The target is the HicB-like antitoxin of toxin-antitoxin system domain-containing protein from Candidatus Taylorbacteria, or possibly one domain of it.

Target sequence: MNDKILKKYRNLLPARVTVVTRKTKMGFIAEVKEFAYCFTQGRSFGELVEMLNDAIFTYLDIPEKYRGRLGIYLPEKAVSEFNRARTQEAFLELVKKPNISKSIFSRVSLVPA

Starting minibinder: NSDEEDEWFRVTITFVATGERTIVDVPNAELEAAVQAGLDFLEASPFSPDPNARYHVIIKPIEPN

Structure prediction before any mutation:
Amino acid sequence: MNDKILKKYRNLLPARVTVVTRKTKMGFIAEVKEFAYCFTQGRSFGELVEMLNDAIFTYLDIPEKYRGRLGIYLPEKAVSEFNRARTQEAFLELVKKPNISKSIFSRVSLVPA
Amino acid sequence: NSDEEDEWFRVTITFVATGERTIVDVPNAELEAAVQAGLDFLEASPFSPDPNARYHVIIKPIEPN
Repeated sequence: MNDKILKKYRNLLPARVTVVTRKTKMGFIAEVKEFAYCFTQGRSFGELVEMLNDAIFTYLDIPEKYRGRLGIYLPEKAVSEFNRARTQEAFLELVKKPNISKSIFSRVSLVPA
Repeated sequence: NSDEEDEWFRVTITFVATGERTIVDVPNAELEAAVQAGLDFLEASPFSPDPNARYHVIIKPIEPN
């Protein structure tokens, strides 16, 4: 039963989203461009990623009990670096850009298929 | 067009720590202002001393009955 419901929610989730991030005095504001109006915030890059994931699942009305098994959206550059190096360089790239930047976040599984 | 003047949008602000939601419905004519107000709120809310003051702002069209 849970596997069928989980597959339904997994099919609702885009494999990739485009995130526009704006630096603020206390951190960041992000918008998920594939959704009409989906905004979130973070005081740090790590918090922004956490909040972005929460916002995406909230936008799609995904129940809390399934979210832990649907993967996590990470910056595409950080996914590549995470698999071979680390995510810190991807974060530094984001903070070096102008006050507004655009990036691709890819959904990755936290558990091997 | 009268159909577009009847279009409404639901602005939902979610306090993430509890899931508590604040909902404001706005007509299409006020949508741009509502989007900007949501962004202004997200810019201002981290000045709160509450470390749990973390929010989403989601705006969706309201489906007709």

None of these binders was made or tested; their structures and binding effects are all predictions.

## Step 1: Positions 35 and 52

Val35→Ile + Asn52→Asp strengthened predicted binding and gave the new working design. In the binder's helix, Ile35 lay against the target's Tyr37 and Phe39, as valine had, and its extra carbon may have covered those rings better. Loop position 52 made no lasting contact before or after. Neither swap was tried alone.

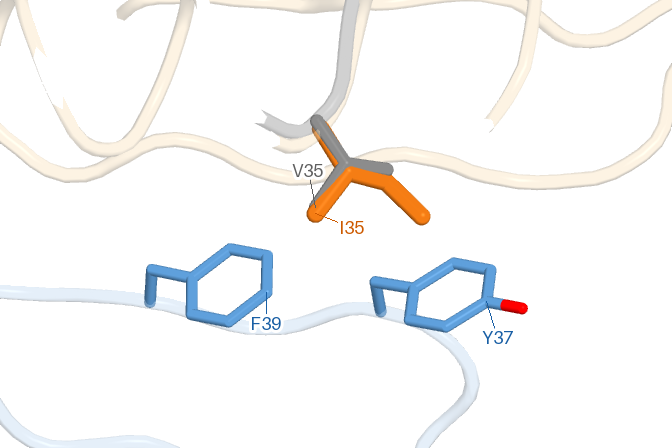
Val35→Ile beside target Tyr37 and Phe39, with the old side chain gray, the new orange and target residues blue. Throughout, dashed lines are the polar contacts of just the one model drawn; the text counts only contacts that most of the models share.

## Step 2: Positions 39 and 59

With Leu39→Tyr + Ile59→Phe, the binder was far less likely to bind, by the model. Its helical Leu39 had touched target Phe39, while Ile59, in its third strand, had met target Tyr37 and paired with that residue's backbone. No reliable complex emerged, perhaps because rigid rings could not fit where aliphatic side chains had.

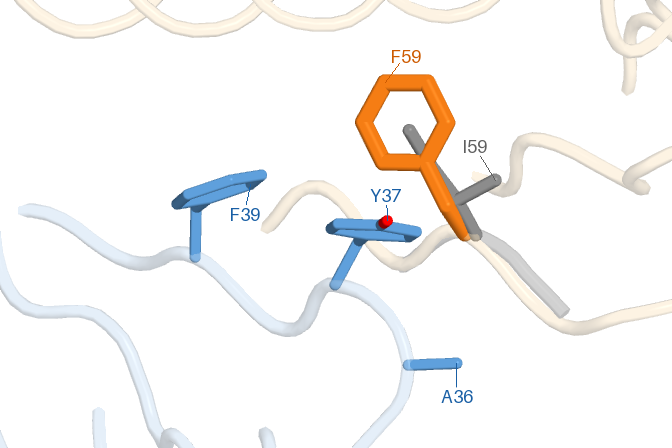
Ile59→Phe near target Ala36, Tyr37 and Phe39.

## Step 3: Positions 35 and 57

Ile35→Val + Val57→Ala weakened predicted binding. Val35 still reached the target's Tyr37 and Phe39. In the third strand, Ala57 kept the backbone hydrogen bond to Phe39 but lost valine's nonpolar contact with it. Other contacts shifted too, though thinner cover over these rings was a plausible cause.

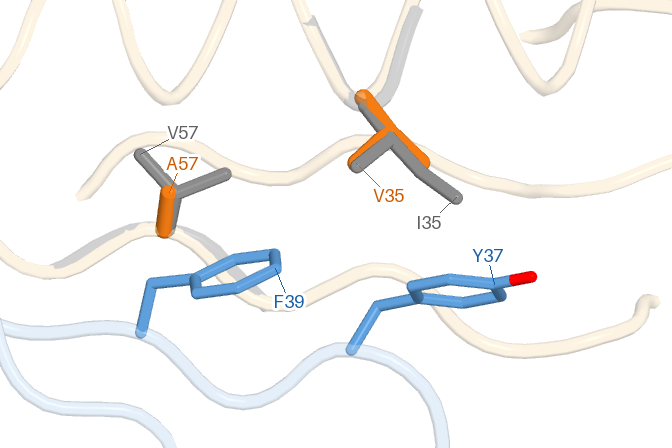
Val57→Ala + Ile35→Val beside target Tyr37 and Phe39.

## Step 4: Positions 35 and 42

The Ile35→Phe + Leu42→Phe variant was predicted to bind much more weakly. The binder's helical Leu42 had nestled among target Ile29, Phe39, Thr40 and Gln41. The model could not place the variant with confidence, suggesting that one or both new rings crowded this face of the helix.

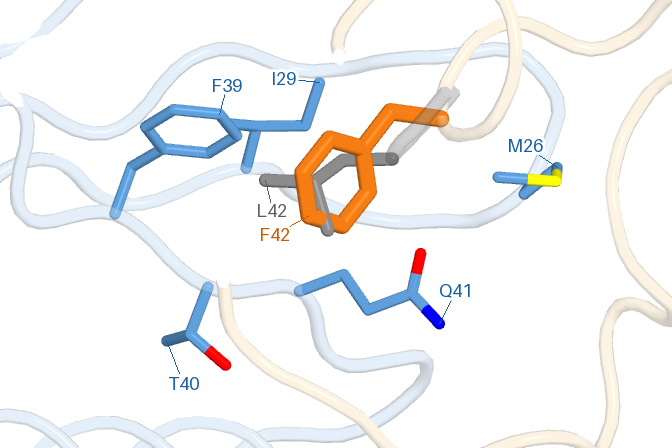
Leu42→Phe among target Met26, Ile29, Phe39, Thr40 and Gln41.

## Step 5: Positions 53 and 57

Predicted binding fell sharply with Ala53→Trp + Val57→Ile. The binder's loop residue Ala53 had only grazed target Gln41 and Arg43, while Val57 had rested on target Phe39. Tryptophan was much the larger change, but with the binding arrangement left uncertain, neither swap could be singled out.

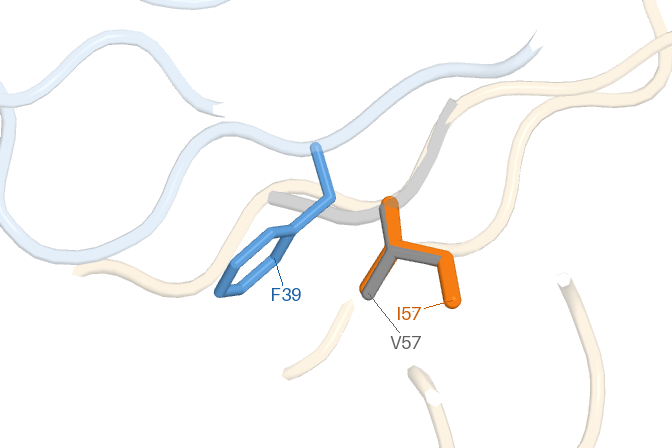
Val57→Ile beside target Phe39.

## Step 6: Positions 45 and 54

Ser45→Asn + Arg54→Lys made the binder less likely to bind, by the model. At helix position 45, asparagine lost serine's hydrogen bond to target Gln41. In the loop, Lys54 still touched target Glu47 and Met51 but lacked the salt bridge to Glu47. Arginine's longer reach may have mattered beyond its charge.

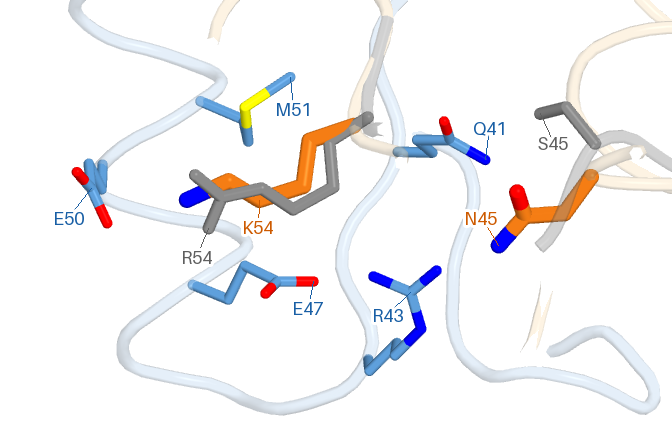
Arg54→Lys + Ser45→Asn near target Gln41, Arg43, Glu47, Glu50 and Met51.

## Step 7: Positions 43 and 56

Glu43→Trp + His56→Tyr left predicted binding far weaker. The binder's helical Glu43 had touched target Thr24. Its third-strand His56 had sat among target Thr40, Asp54, Ala55 and Thr58, hydrogen-bonding to Asp54. No dependable fit was found, possibly because tyrosine was too long for that partly polar niche.

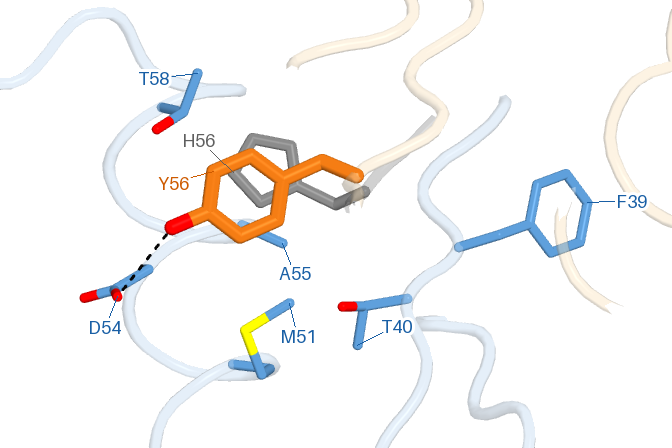
His56→Tyr among target Phe39, Thr40, Met51, Asp54, Ala55 and Thr58.

## Step 8: Positions 43 and 60

After Glu43→Asp + Lys60→Arg, the design was predicted to bind far more weakly. At the third strand's end, Arg60 reproduced lysine's contacts, including a hydrogen bond to target Tyr59's backbone and a salt bridge to target Asp61. The shorter Asp43 only brushed target Thr24 and Ile29. These small differences did not explain so large a drop.

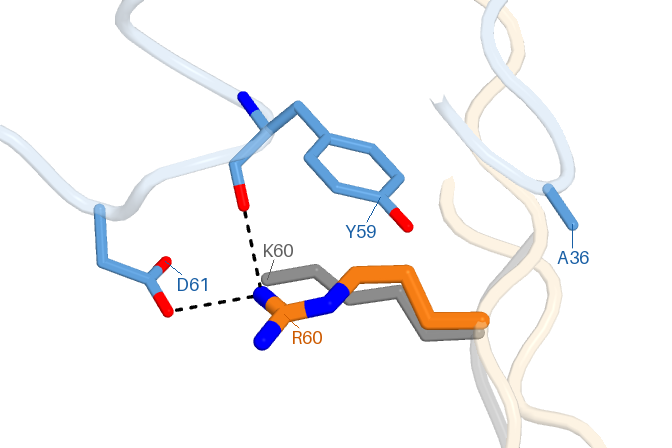
Lys60→Arg near target Ala36, Tyr59 and Asp61.

## Step 9: Positions 35 and 54

By the model, Ile35→Glu + Arg54→Glu made binding much less likely. One swap put a charge where isoleucine had covered target Tyr37 and Phe39; the other replaced target Glu47's salt-bridge partner with a like charge. Either could have accounted for the lack of a credible complex.

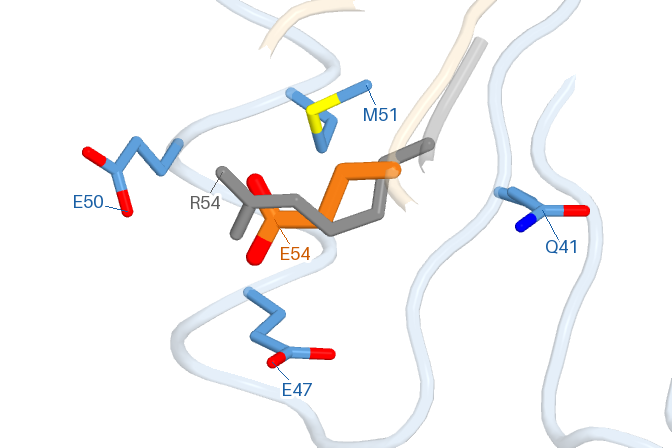
Arg54→Glu near target Gln41, Glu47, Glu50 and Met51.

## Step 10: Positions 55 and 56

Tyr55→Leu + His56→Ser greatly weakened predicted binding, leaving the binder's placement unresolved. Its third-strand Tyr55 had hydrogen-bonded to target Thr40 and Gln41 through its backbone, which leucine could in principle also do. Serine, however, was probably too small to fill histidine's niche beside target Asp54.

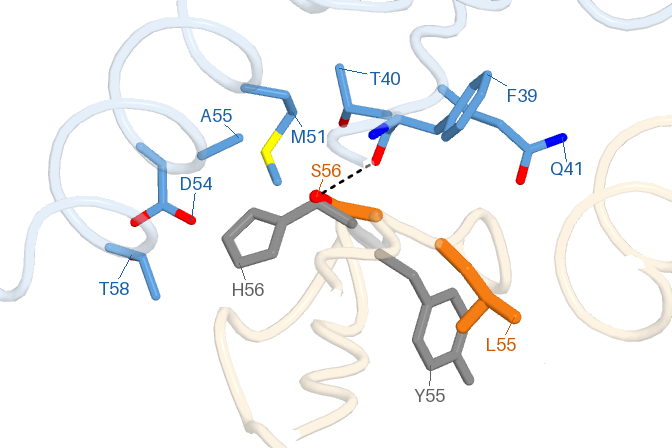
His56→Ser + Tyr55→Leu near target Phe39, Thr40, Gln41, Met51, Asp54, Ala55 and Thr58.

## Step 11: Positions 21 and 57

Arg21→Ser + Val57→Leu left predicted binding about the same, and the working design stayed as it was. In the binder's second strand, position 21 gave up only a glancing contact with target Thr58. Leu57 preserved both the backbone pairing and the nonpolar contact with target Phe39, so this site appeared to tolerate a slightly larger aliphatic group.

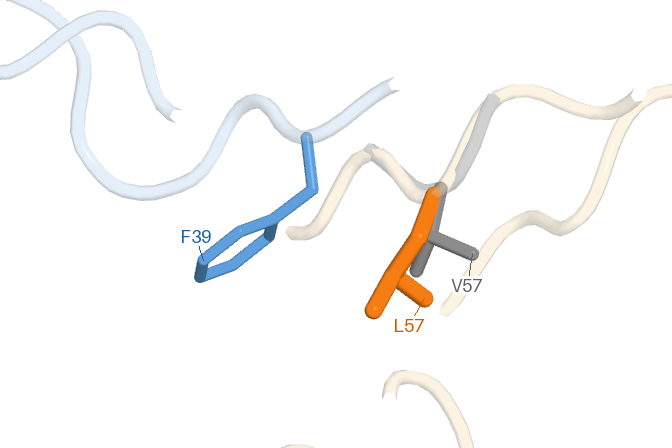
Val57→Leu beside target Phe39.

## Step 12: Positions 42 and 53

Binding was far less likely, by the model, with Leu42→Tyr + Ala53→His. As with phenylalanine at binder position 42, no convincing complex formed. The site between target Ile29 and Phe39 may have been too tight for a ring, although histidine also added bulk near target Gln41 and Arg43.

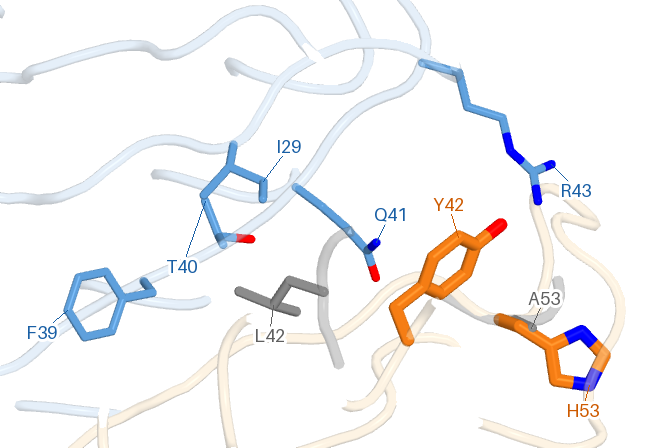
Leu42→Tyr + Ala53→His, laid onto the earlier design's pose, near target Ile29, Phe39, Thr40, Gln41 and Arg43.

## Step 13: Positions 56 and 58

The His56→Asn + Ile58→Trp variant was predicted to bind much more weakly and had no well-defined position on the target. Asparagine could still donate hydrogen bonds but lacked histidine's ring. Farther along the strand, tryptophan may have overfilled the space where Ile58 had met target Thr58 and Tyr59.

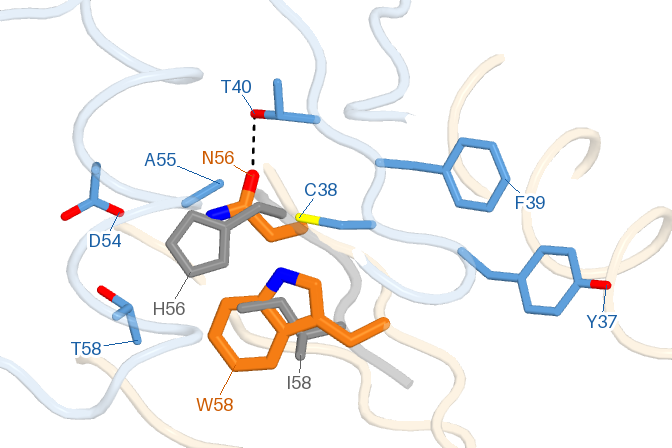
His56→Asn + Ile58→Trp near target Tyr37, Cys38, Phe39, Thr40, Asp54, Ala55 and Thr58.

## Step 14: Positions 53 and 58

Ala53→Leu + Ile58→Arg produced far weaker predicted binding, with no trustworthy complex to inspect. Arginine brought a long, charged side chain to isoleucine's nonpolar contact with target Thr58 and Tyr59, a likely mismatch. Enlarging binder Ala53 could also have contributed.

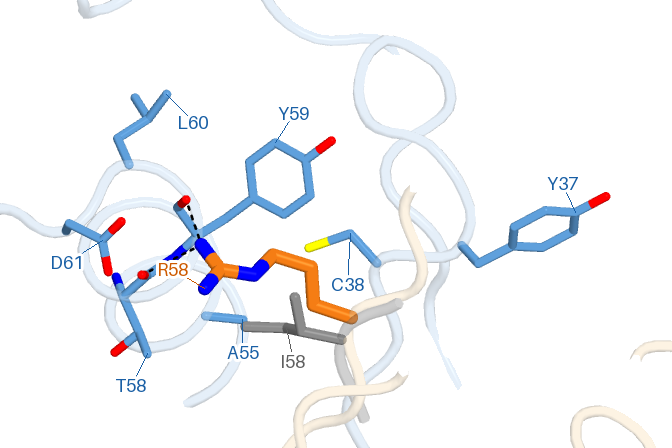
Ile58→Arg near target Tyr37, Cys38, Ala55, Thr58, Tyr59, Leu60 and Asp61.

## Step 15: Positions 45 and 47

With Ser45→Ala + Phe47→Ala, the binder was predicted to bind more tightly and became the working design. These helix swaps removed serine's hydrogen bond to target Gln41 and most of phenylalanine's contact with target Lys25 and Met26. Binder Pro46 now reached target Arg43, and backbone hydrogen bonds to Gln41 were rearranged. The contacts offered no clear explanation, though alanine's preference for helices may have helped.

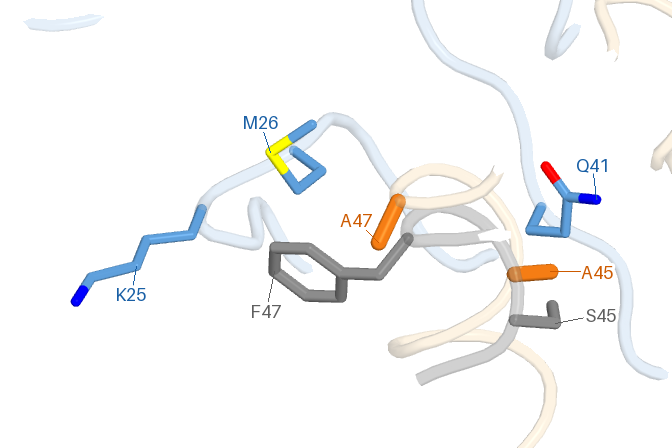
Phe47→Ala + Ser45→Ala near target Lys25, Met26 and Gln41.

## Step 16: Positions 14 and 46

Predicted binding was stronger with Thr14→Ile + Pro46→Leu, and both were carried into the working design. In the binder's first strand, Ile14 reached target Thr58, where threonine had made no lasting contact. Leu46 lost proline's backbone hydrogen bond to target Arg43 but still touched it and Met26, while extending to Gly27, Ile29, Gln41 and Gly42. Either swap may have helped by burying more surface.

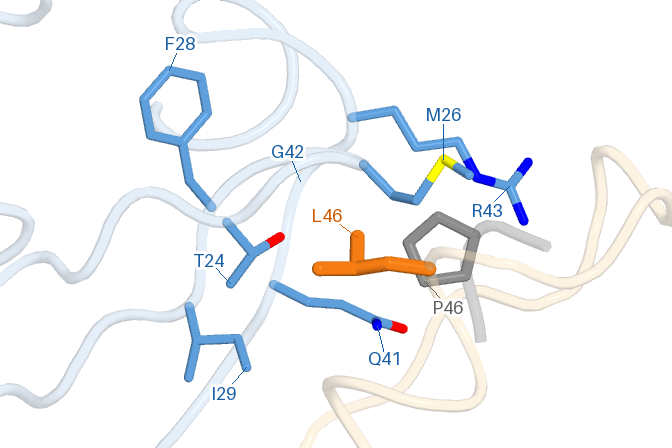
Pro46→Leu among target Thr24, Met26, Phe28, Ile29, Gln41, Gly42 and Arg43.

## Step 17: Positions 42 and 56

Leu42→Ser + His56→Leu made predicted binding much weaker. Ser42 hydrogen-bonded to target Gln41 but no longer touched Phe39 or Thr40. Leu56 stayed beside target Asp54 and Ala55 without histidine's hydrogen bonds to Thr40 and Asp54. Each site had apparently received the chemistry better suited to the other.

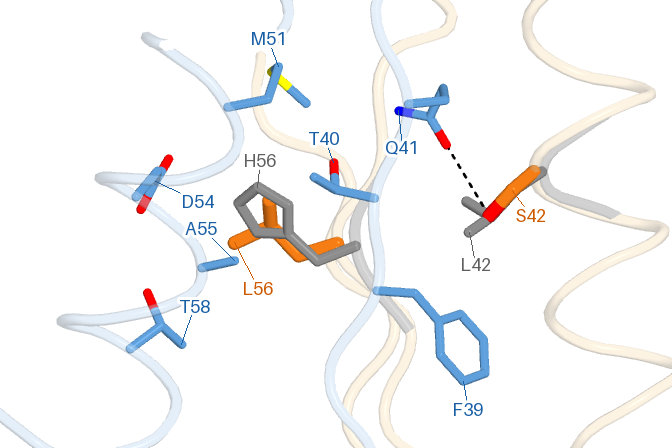
His56→Leu + Leu42→Ser near target Phe39, Thr40, Gln41, Met51, Asp54, Ala55 and Thr58.

## What the predictions favored

The best design came from step 16 and carried Thr14→Ile + Val35→Ile + Ser45→Ala + Pro46→Leu + Phe47→Ala + Asn52→Asp. It was predicted to bind far more tightly than the starting design, with a confidently modelled interface.

Final minibinder: NSDEEDEWFRVTIIFVATGERTIVDVPNAELEAAIQAGLDFLEAALASPDPDARYHVIIKPIEPN

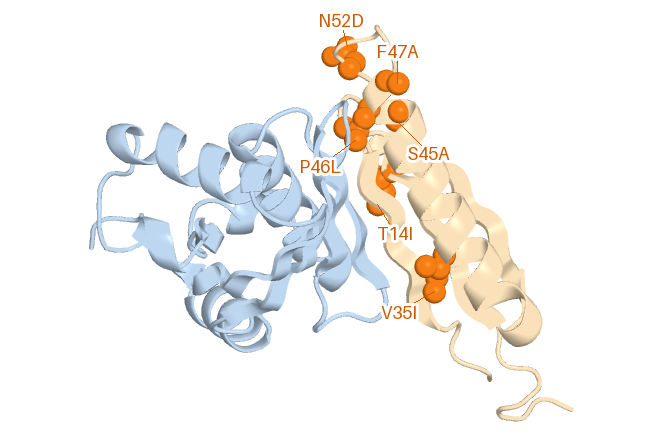
The final complex, with the target pale blue, the binder pale orange and side chains that differ from the start as orange spheres.

Because swaps came in pairs, preferences at single positions remained inferences. The predictions favored aliphatic side chains on the binder's helix: Leu31, Ile35, Leu39 and Leu42 over the target's Tyr37 and Phe39, and Leu46 beside its Met26 and Ile29, with small alanines at 45 and 47. The third strand paired with the target's backbone through Val57 (or leucine) and Ile59, while Ile58 and the first strand's Ile14 covered target Thr58.

The favored polar residues had specific target partners: His56 with Thr40 and Asp54, Arg54 with Glu47, Glu43 with Arg22, and Lys60 with Asp61. The changes to avoid, by the model, were aromatic rings in place of the aliphatic contacts, charges at 35 or 58, a small polar residue at 42, added bulk at 53, and replacement of Glu43, Arg54 or His56.